A binder for this site on the Micrococcaceae 5-formyltetrahydrofolate cyclo-ligase has to satisfy two kinds of surface at once. One is helical and rich in arginine, whose charge is costly to bury without a partner. The other is made of loops in which small nonpolar residues lie among charged ones, with backbone groups open to hydrogen bonding.

Target sequence: MSPNDPTPQDQPTAEYSASLTGHRGSTPQETLAWRKQDTRTLWRARRRELGEAERTAQSEAITRHVLEWYLPRARHRRAAVVMSYGTEPQTGPLREALHGAGIEVLVPITEPERQLSWTAWHPGVELARSAVAPIDEPVGERLGVETMATVDLVLVPAQVVDLLGIRMGQGGGYYDRFLAGVRRLREAGDGGPVTVASVFRHELMTRGYLPAGEFDEPVDGAVTADGLTWFGDGVDPLAARA

Starting minibinder, 67 residues: MSRQKKGKKVSIQDLIDHINVFLNFLDQLIEDYDEAKSKKDKEKYEKEFEDIMEWFIEEFKDKIKRL

Backbone model:
């Protein structure tokens, strides 16, 4: 399968980039890493080209699709939802609607060593600046991945997701580490949430679009303005709840 | 955790990681600023730049003290 990679821009050239980044020779792995960074830049630009009004409209549709799917299927009545930043699909309205429907909402907290913890969110919660990133995060009890045993749904960020459930994120590995923890909970029979990536319509790509390394943990599905898509056997993992 | 206040020494890699986080946020901000059409939006992103810079400097100073 030949990927539809964007054409490299005029600058920088491979030789120029090698001088800036400290090169050990131009291995295929170093070339691939450079192309991944170019790919992230391209997808950020495509997301910006939508414009604020279109991003808001698609975010509102995503909120409706998640609520319509999840609320009738809620079991633990707990959902974990990313706090959107910048041009990401907006999650504020979803958090508000879940809270208003009596769902306990958890949001991620950035921790040292590329770890995530989770804390309760409600309207008006006190916020504090993260030491790890220039973002505001709720002040509250910090819960580990074991808490996911009693969470119905986790909505995770992605720049792009393909039909195998592989995501391209910001490159820090926070959510891949977290999702590996979720997988271990499920494998141990300890429960665990359905995992869903939230992306704009043009960011859900064909099977195998994204390269998958040994540390890339797939999600169960994705939500766009067009609705939910379940990967694997295509079966809604919360369906058939009596 | 009681140790986060001054307990752990900071490595050179920790400093590099902090710089990389800062640069990633700046890269996104510059794109937003360049695309902004109105004076109101450009001023918004200029204020955001000041905020990110203040965060970077404060946390960098803290990390240096713990090196």
């Amino acid at each position: 399968m030949s990927p539809n990679d964007p054409t490299p821009q005029d600058q920088p050239t491979a030789e120029y980039s090698a001088s800036l980044t400290g090169h050990r020779g131009s291995t295929p792995q170093e070339t691939l890493a450079w192309r991944k960074q170019d790919t992230r830049t391209l997808w950020r630009a495509r997301r910006r080209e939508l414009g604020e009004a279109e991003r808001t409209a698609q975010s509102e549709a995503i909120t409706r699709h998640v609520l319509e799917w999840y609320l009738p299927r809620a079991r633990h009545r707990r959902a974990a939802v990313v706090m959107s930043y910048g041009t990401e699909p907006q999650t504020g309205p979803l958090r508000e609607a879940l809270h208003g429907a009596g769902i306990e909402v958890l949001v991620p907290i950035t921790e040292p060593e590329r770890q995530l913890s989770w804390t309760a969110w409600h309207p008006g919660v006190e916020l504090a600046r993260s030491a790890v990133a220039p973002i505001d995060e709720p002040v509250g009890e910090r819960l580990g991945v074991e808490t996911m045993a009693t969470v119905d749904l986790v909505l995770v960020p992605a720049q792009v997701v393909d039909l195998l459930g592989i995501r391209m994120g910001q490159g820090g590995g926070y959510y891949d580490r977290f999702l590996a923890g979720v997988r271990r909970l499920r494998e141990a029979g300890d429960g665990g949430p359905v995992t869903v990536a939230s992306v704009f319509r043009h960011e859900l790509m064909t099977r195998g679009y994204l390269p998958a390394g040994e540390f890339d943990e797939p999600v169960d599905g994705a939500v766009t303005a067009d609705g939910l898509t379940w990967f694997g056997d295509g079966v809604d993992p919360l369906a058939a709840r009596a | 955790m009681s140790r986060q206040k001054k307990g752990k020494k900071v490595s050179i890699q920790d400093l590099i990681d902090h710089i990389n986080v800062f640069l990633n946020f700046l890269d996104q901000l510059i794109e937003d600023y360049d695309e902004a059409k109105s004076k109101k939006d450009k001023e918004k992103y200029e204020k955001e730049f000041e905020d990110i810079m203040e965060w970077f400097i404060e946390e960098f100073k803290d990390k240096i003290k713990r090196l």

All structures and outcomes here come from computation, and none from an assay. Each trial makes substitutions in the parent, the best binder so far, and is compared with it.

Trial 1 makes Glu59Tyr in helix 2, where the glutamate rests against target Ala131. With Glu59Tyr, the predicted association with the target seems to deteriorate. The variant cannot be placed reliably, so its contacts are unknown. A rigid ring may fit beside this loop less easily than a flexible acid.

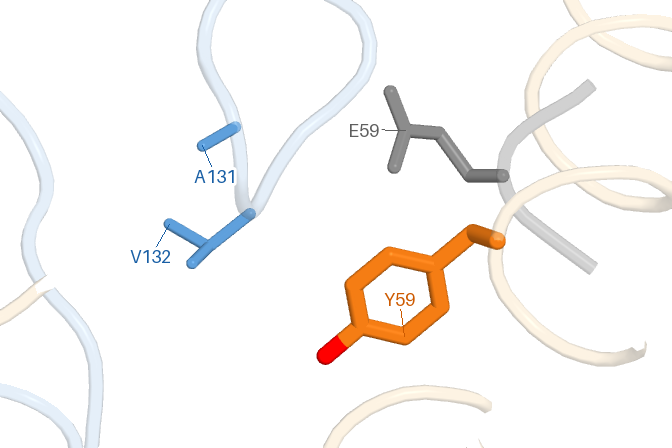
Glu59Tyr near target Ala131 and Val132, with the old side chain in gray, the new one in orange and target residues in blue. These views use one predicted model apiece and draw its polar contacts as dashes; the description keeps to bonds found in a majority of the models.

Trial 2 replaces the same glutamate beside target Ala131, this time by Glu59Phe. For this variant, modelled binding probably deteriorates. The binding geometry is again uncertain. Since both rings fare poorly, the likely cause is aromatic bulk or the missing negative charge, rather than the tyrosine hydroxyl.

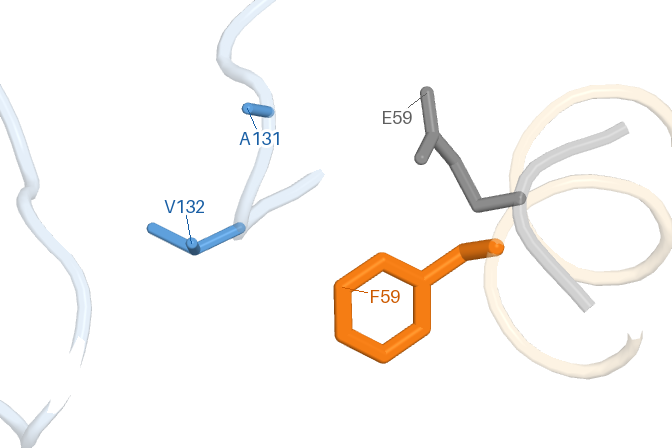
Glu59Phe with target Ala131 and Val132.

Trial 3 makes Glu35Phe in helix 1, where the glutamate lies against target Arg48 without forming a salt bridge. The predicted outcome is a gain in binding. Phe35 keeps that contact and also reaches target Glu49. A ring can cover the aliphatic portions of both side chains, and it may relieve repulsion from Glu49. This variant becomes the parent.

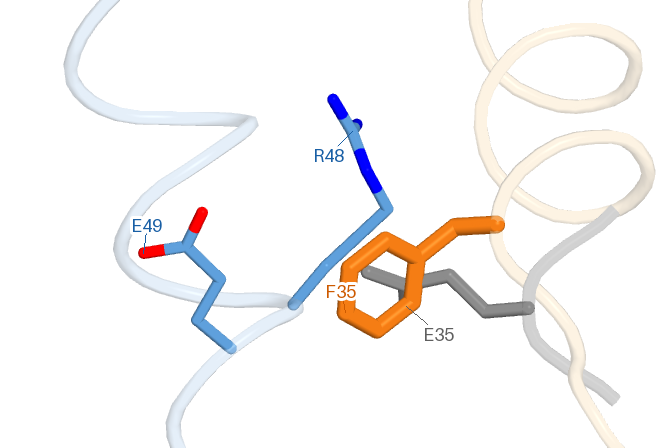
Glu35Phe with target Arg48 and Glu49.

Trial 4 combines Arg3His + Gln28Tyr + Trp55Phe. Binder Arg3 touches target Arg142 despite their like charges, and Gln28 meets target Arg44. Binder Trp55 covers target Arg129, Val132, Ala133 and Pro134 and hydrogen bonds to the backbone of Ser130. Computed for this combination: much weaker binding. No dependable arrangement emerges. Phenylalanine lacks the breadth and the NH donor of the indole, a plausible cause, although the other substitutions may contribute.

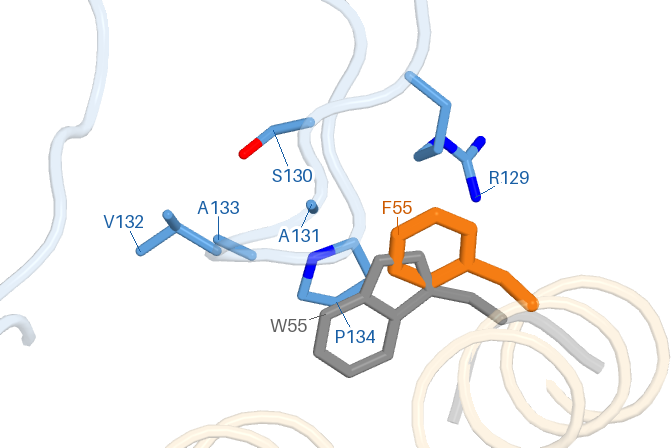
Trp55Phe, superimposed on the parent's pose, with target residues Arg129 through Pro134.

Trial 5 makes Phe25Tyr in helix 1, whose ring sits among target Tyr85, Ala133, Pro134 and Ile135. With Phe25Tyr, the modelled association seems to hold. Tyrosine retains the same partners, and binder Trp55 adds a hydrogen bond to the backbone of target Ala133. The patch appears to accept a hydroxyl without rewarding it, and the parent keeps phenylalanine.

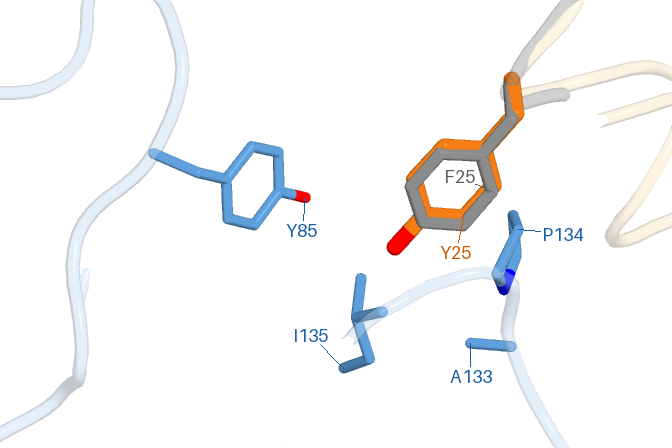
Phe25Tyr with target Tyr85, Ala133, Pro134 and Ile135.

Trial 6 makes Glu31Trp + Phe35Glu in helix 1. Binder Glu31 forms salt bridges with target Arg44 and Arg48, while Phe35 lies over target Arg48 and Glu49. For this variant, predicted binding probably deteriorates. Its position on the target is unresolved. Reversing the substitution of trial 3 should carry a cost, and removing the acid that pairs with both arginines may add to it.

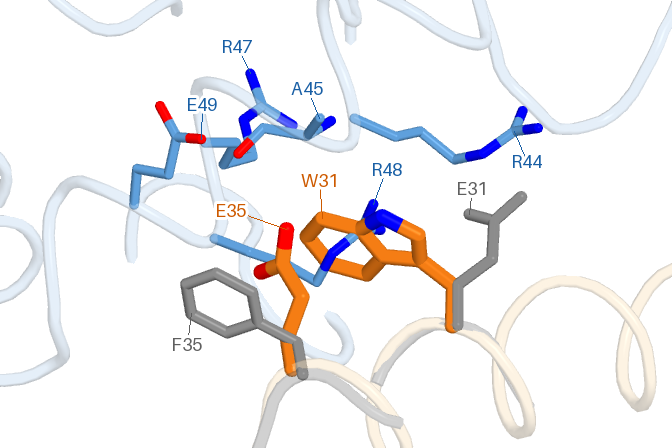
Glu31Trp + Phe35Glu, superimposed on the parent's pose, with target Arg44, Ala45, Arg47, Arg48 and Glu49.

Trial 7 makes Ser2Lys in the N-terminal loop, where the serine only grazes target Arg142. The computed outcome is no real change in binding. The binder shifts on the target, and the lysine finds no lasting partner, which suggests that this side chain contributes little. The parent is retained.

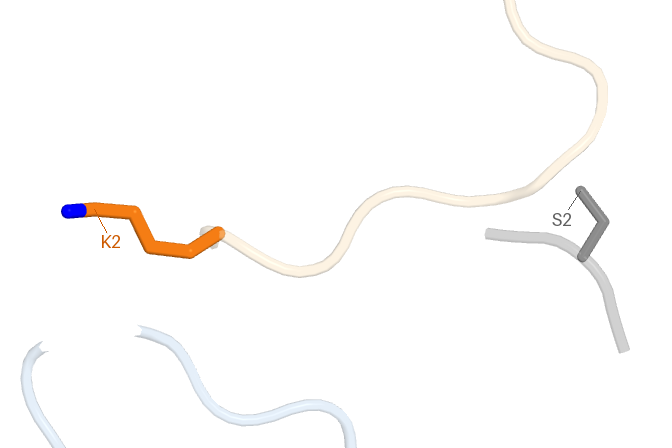
Ser2Lys, with the parent overlaid on the new pose and no target residue near enough to draw.

Trial 8 makes Phe25Leu, replacing the ring that contacts target Tyr85, Ala133, Pro134 and Ile135. Computed for Phe25Leu: much weaker binding. The complex is too uncertain for contacts to be assigned. Because tyrosine is tolerated here and leucine is not, hydrophobicity alone seems insufficient; a broad, flat ring is probably needed to span the patch.

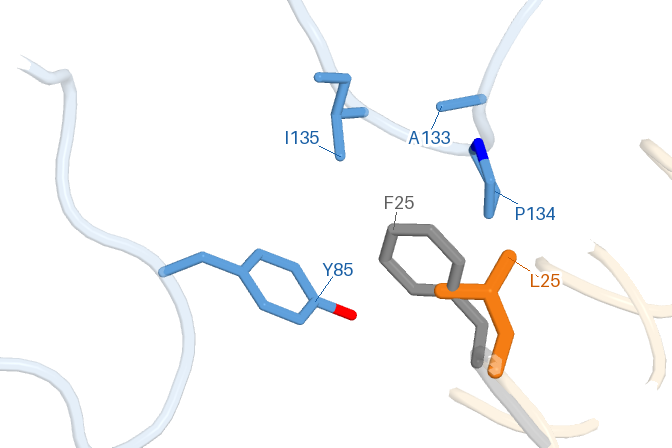
Phe25Leu, superimposed on the parent's pose, with target Tyr85, Ala133, Pro134 and Ile135.

Trial 9 makes Gln28Leu in helix 1, where the glutamine leans on target Arg44. With Gln28Leu, the predicted association seems to hold. Leucine leans on the same arginine, so the contact probably depends more on side chain bulk than on the amide. The substitution is not carried forward.

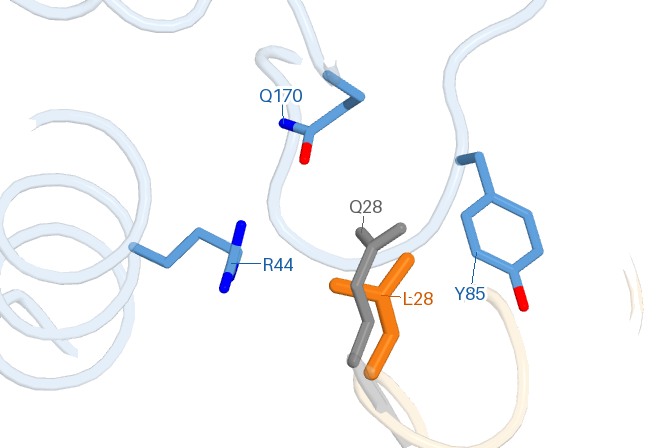
Gln28Leu with target Arg44, Tyr85 and Gln170.

Trial 10 combines His18Tyr + Gln28Ser + Glu31Trp along helix 1. The histidine brushes target Ala131, the glutamine contacts target Arg44, and the glutamate pairs with target Arg44 and Arg48. For this variant, modelled binding probably deteriorates sharply. It has no well-defined placement. Shortening residue 28 and removing the acid at 31 could leave Arg44 without its partners, but the individual effects cannot be separated.

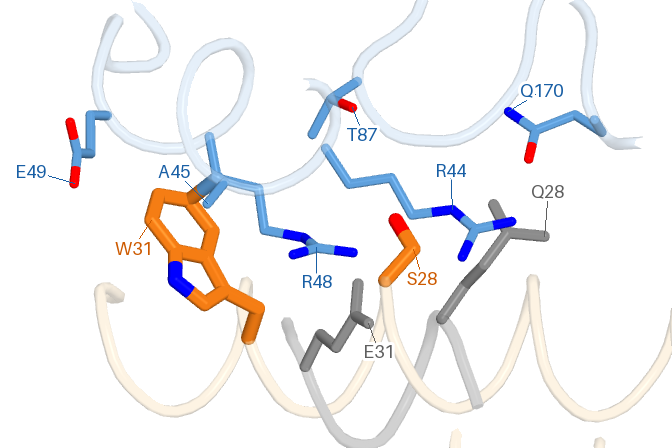
Gln28Ser + Glu31Trp with target Arg44, Ala45, Arg48, Glu49, Thr87 and Gln170.

Trial 11 combines Lys5Tyr + Asp14Glu + Ile52Leu. Binder Lys5, in the loop, and Asp14, in helix 1, have no persistent target partners, while Ile52 in helix 2 touches target Pro134. The predicted outcome is a large gain in binding, and the variant becomes the parent. Tyr5 hydrogen bonds to target Glu111 and Arg142 and rests on Pro112 and Ala131. Binder Glu14 approaches the like-charged target Glu113, and Leu52 stays on target Pro134. Elsewhere, binder Phe25 leaves target Ala133, and binder Glu48 loses its hydrogen bond to target Tyr85. The tyrosine, which offers both a ring and a hydroxyl, may anchor a loose segment, although no variant isolates its share of the gain.

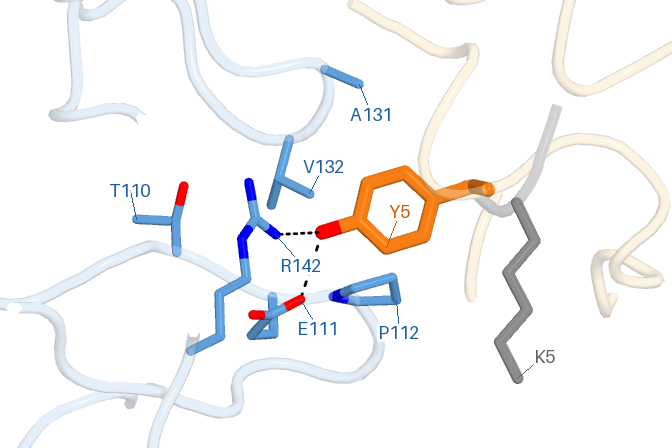
Lys5Tyr with target Thr110, Glu111, Pro112, Ala131, Val132 and Arg142.

Trial 12 makes Glu14His, replacing the acid that lies near target Glu113. Computed for Glu14His: essentially unaltered binding. The histidine touches Glu113 and hydrogen bonds to it. Binder Arg3 gains a backbone hydrogen bond with target Arg142, bringing their positive charges close, and binder Gln4 bonds to the backbone of target Thr110. However, binder Tyr5 loses its hydrogen bonds to target Glu111 and Arg142. These changes may offset one another, and the parent stands.

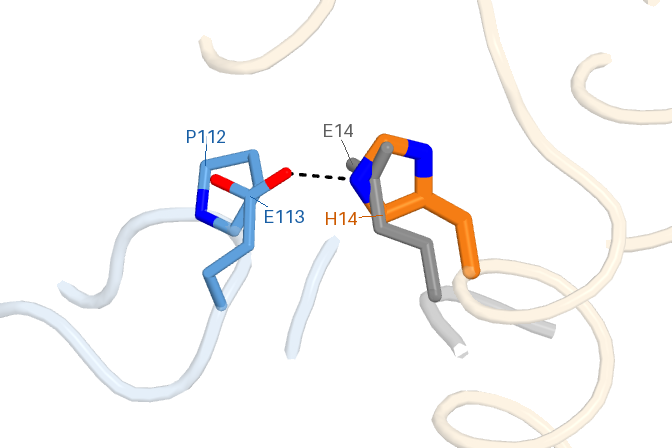
Glu14His with target Pro112 and Glu113.

Trial 13 makes Phe35Glu + Trp55Ile. The phenylalanine covers target Arg48 and Glu49, and the tryptophan lies along the target loop from Arg129 to Pro134. With this pair, the predicted association seems to deteriorate greatly. No trustworthy contacts can be read. Beyond the expected cost of giving up Phe35, a short, branched isoleucine probably cannot cover the loop, and its side chain has no donor for the backbone of target Ser130.

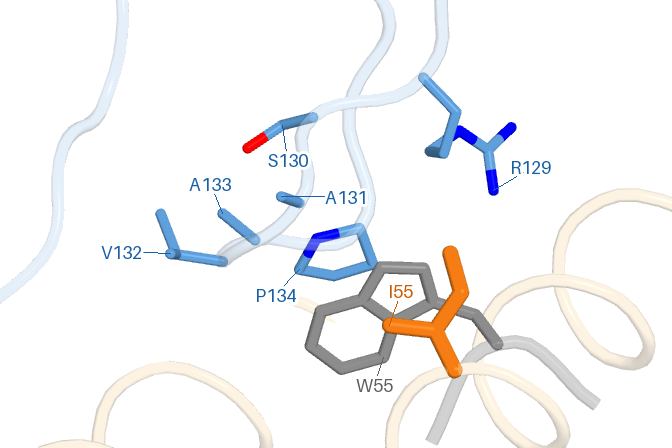
Trp55Ile with target residues Arg129 through Pro134.

Trial 14 makes Gln13Gly + Asp27Gln in helix 1. The glutamine at 13 has no regular contact with the target, and the aspartate only just reaches target Gln37 and Arg44. For this variant, computed binding probably improves. Gly13 remains without a partner, whereas Gln27 hydrogen bonds to target Gln37 and Thr41. A longer side chain that can both donate and accept hydrogen bonds plausibly suits these neutral polar residues, though a contribution from the glycine is not excluded. Both substitutions pass into the parent.

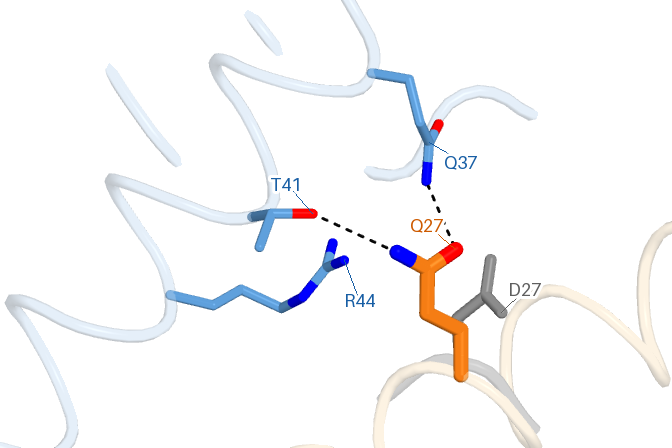
Asp27Gln with target Gln37, Thr41 and Arg44.

Trial 15 combines Gln27Glu + Gln28Leu + Asp32Gln. In the parent, Gln27 bonds to target Gln37 and Thr41, Gln28 touches target Arg44, and Asp32 forms a salt bridge with target Arg48. The modelled outcome is a loss of binding. Glu27 trades its hydrogen bonds for a salt bridge with target Arg44, Leu28 stays on that arginine, and Gln32 merely skims target Gly86. Since Gln28Leu alone is neutral in an earlier parent, the loss more likely arises at 27, 32 or both.

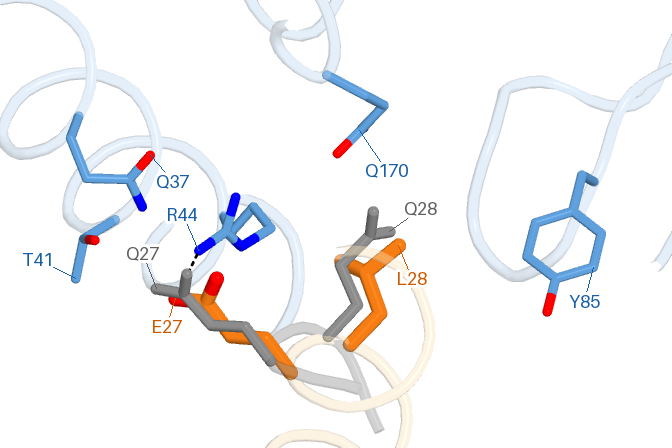
Gln27Glu + Gln28Leu with target Gln37, Thr41, Arg44, Tyr85 and Gln170.

Trial 16 combines Tyr5Arg + Gly13Glu + Tyr33Phe. Binder Tyr5 bonds to target Glu111 and Arg142 and contacts Pro112 and Ala131, while binder Gly13 and Tyr33 in helix 1 make no consistent target contact. Computed for this combination: weaker binding. Arg5 forms a salt bridge with target Glu111 but places its charge near target Arg142, and the other new residues remain unengaged. Repulsion and the loss of ring packing may outweigh the new ion pair, although effects within helix 1 are also possible.

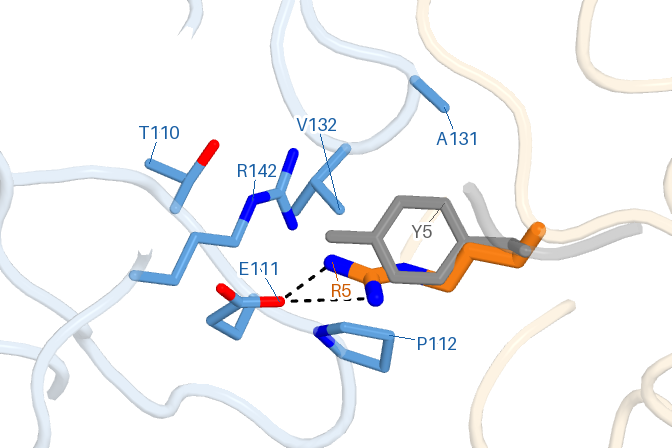
Tyr5Arg with target Thr110, Glu111, Pro112, Ala131, Val132 and Arg142.

The best design overall is that of trial 14, which carries Lys5Tyr + Gln13Gly + Asp14Glu + Asp27Gln + Glu35Phe + Ile52Leu. It is predicted to bind far better than the starting design, and its interface is modelled with confidence.

Final sequence: MSRQYKGKKVSIGELIDHINVFLNFLQQLIEDYDFAKSKKDKEKYEKEFEDLMEWFIEEFKDKIKRL

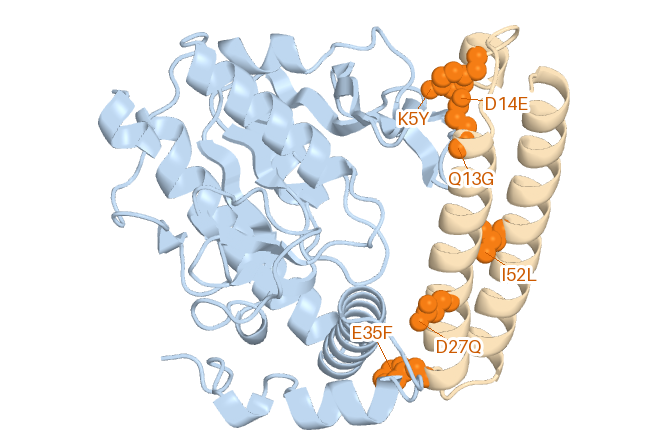
The final complex, with the target in pale blue, the binder in pale orange and the side chains that differ from the start as orange spheres.

The predictions favor a binder that lays aromatic rings on the target loop from Arg129 to Ile135. Binder position 25 takes phenylalanine or tyrosine, and position 55 appears to prefer tryptophan, although it is only replaced alongside other residues. Binder Val21 and Leu52 add nonpolar contacts on the same loop. Tyrosine at binder position 5 suits the mixed charges of target Glu111 and Arg142, and binder Asp17 pairs with target Arg114.

Against the helical surface, the favored binder has acids at 31 and 32 for target Arg44 and Arg48, phenylalanine at 35 over target Arg48 and Glu49, and a neutral amide at 27 for target Gln37 and Thr41. Binder positions 2, 14 and 28 tolerate the single substitutions tried. The predictions disfavor leucine at 25 and phenylalanine or tyrosine at 59. On the less direct evidence of combined substitutions, they also disfavor shrinking residue 55, removing the acid at 31 or 32, and placing arginine at 5 or glutamate at 27, where a new salt bridge comes at the expense of existing contacts.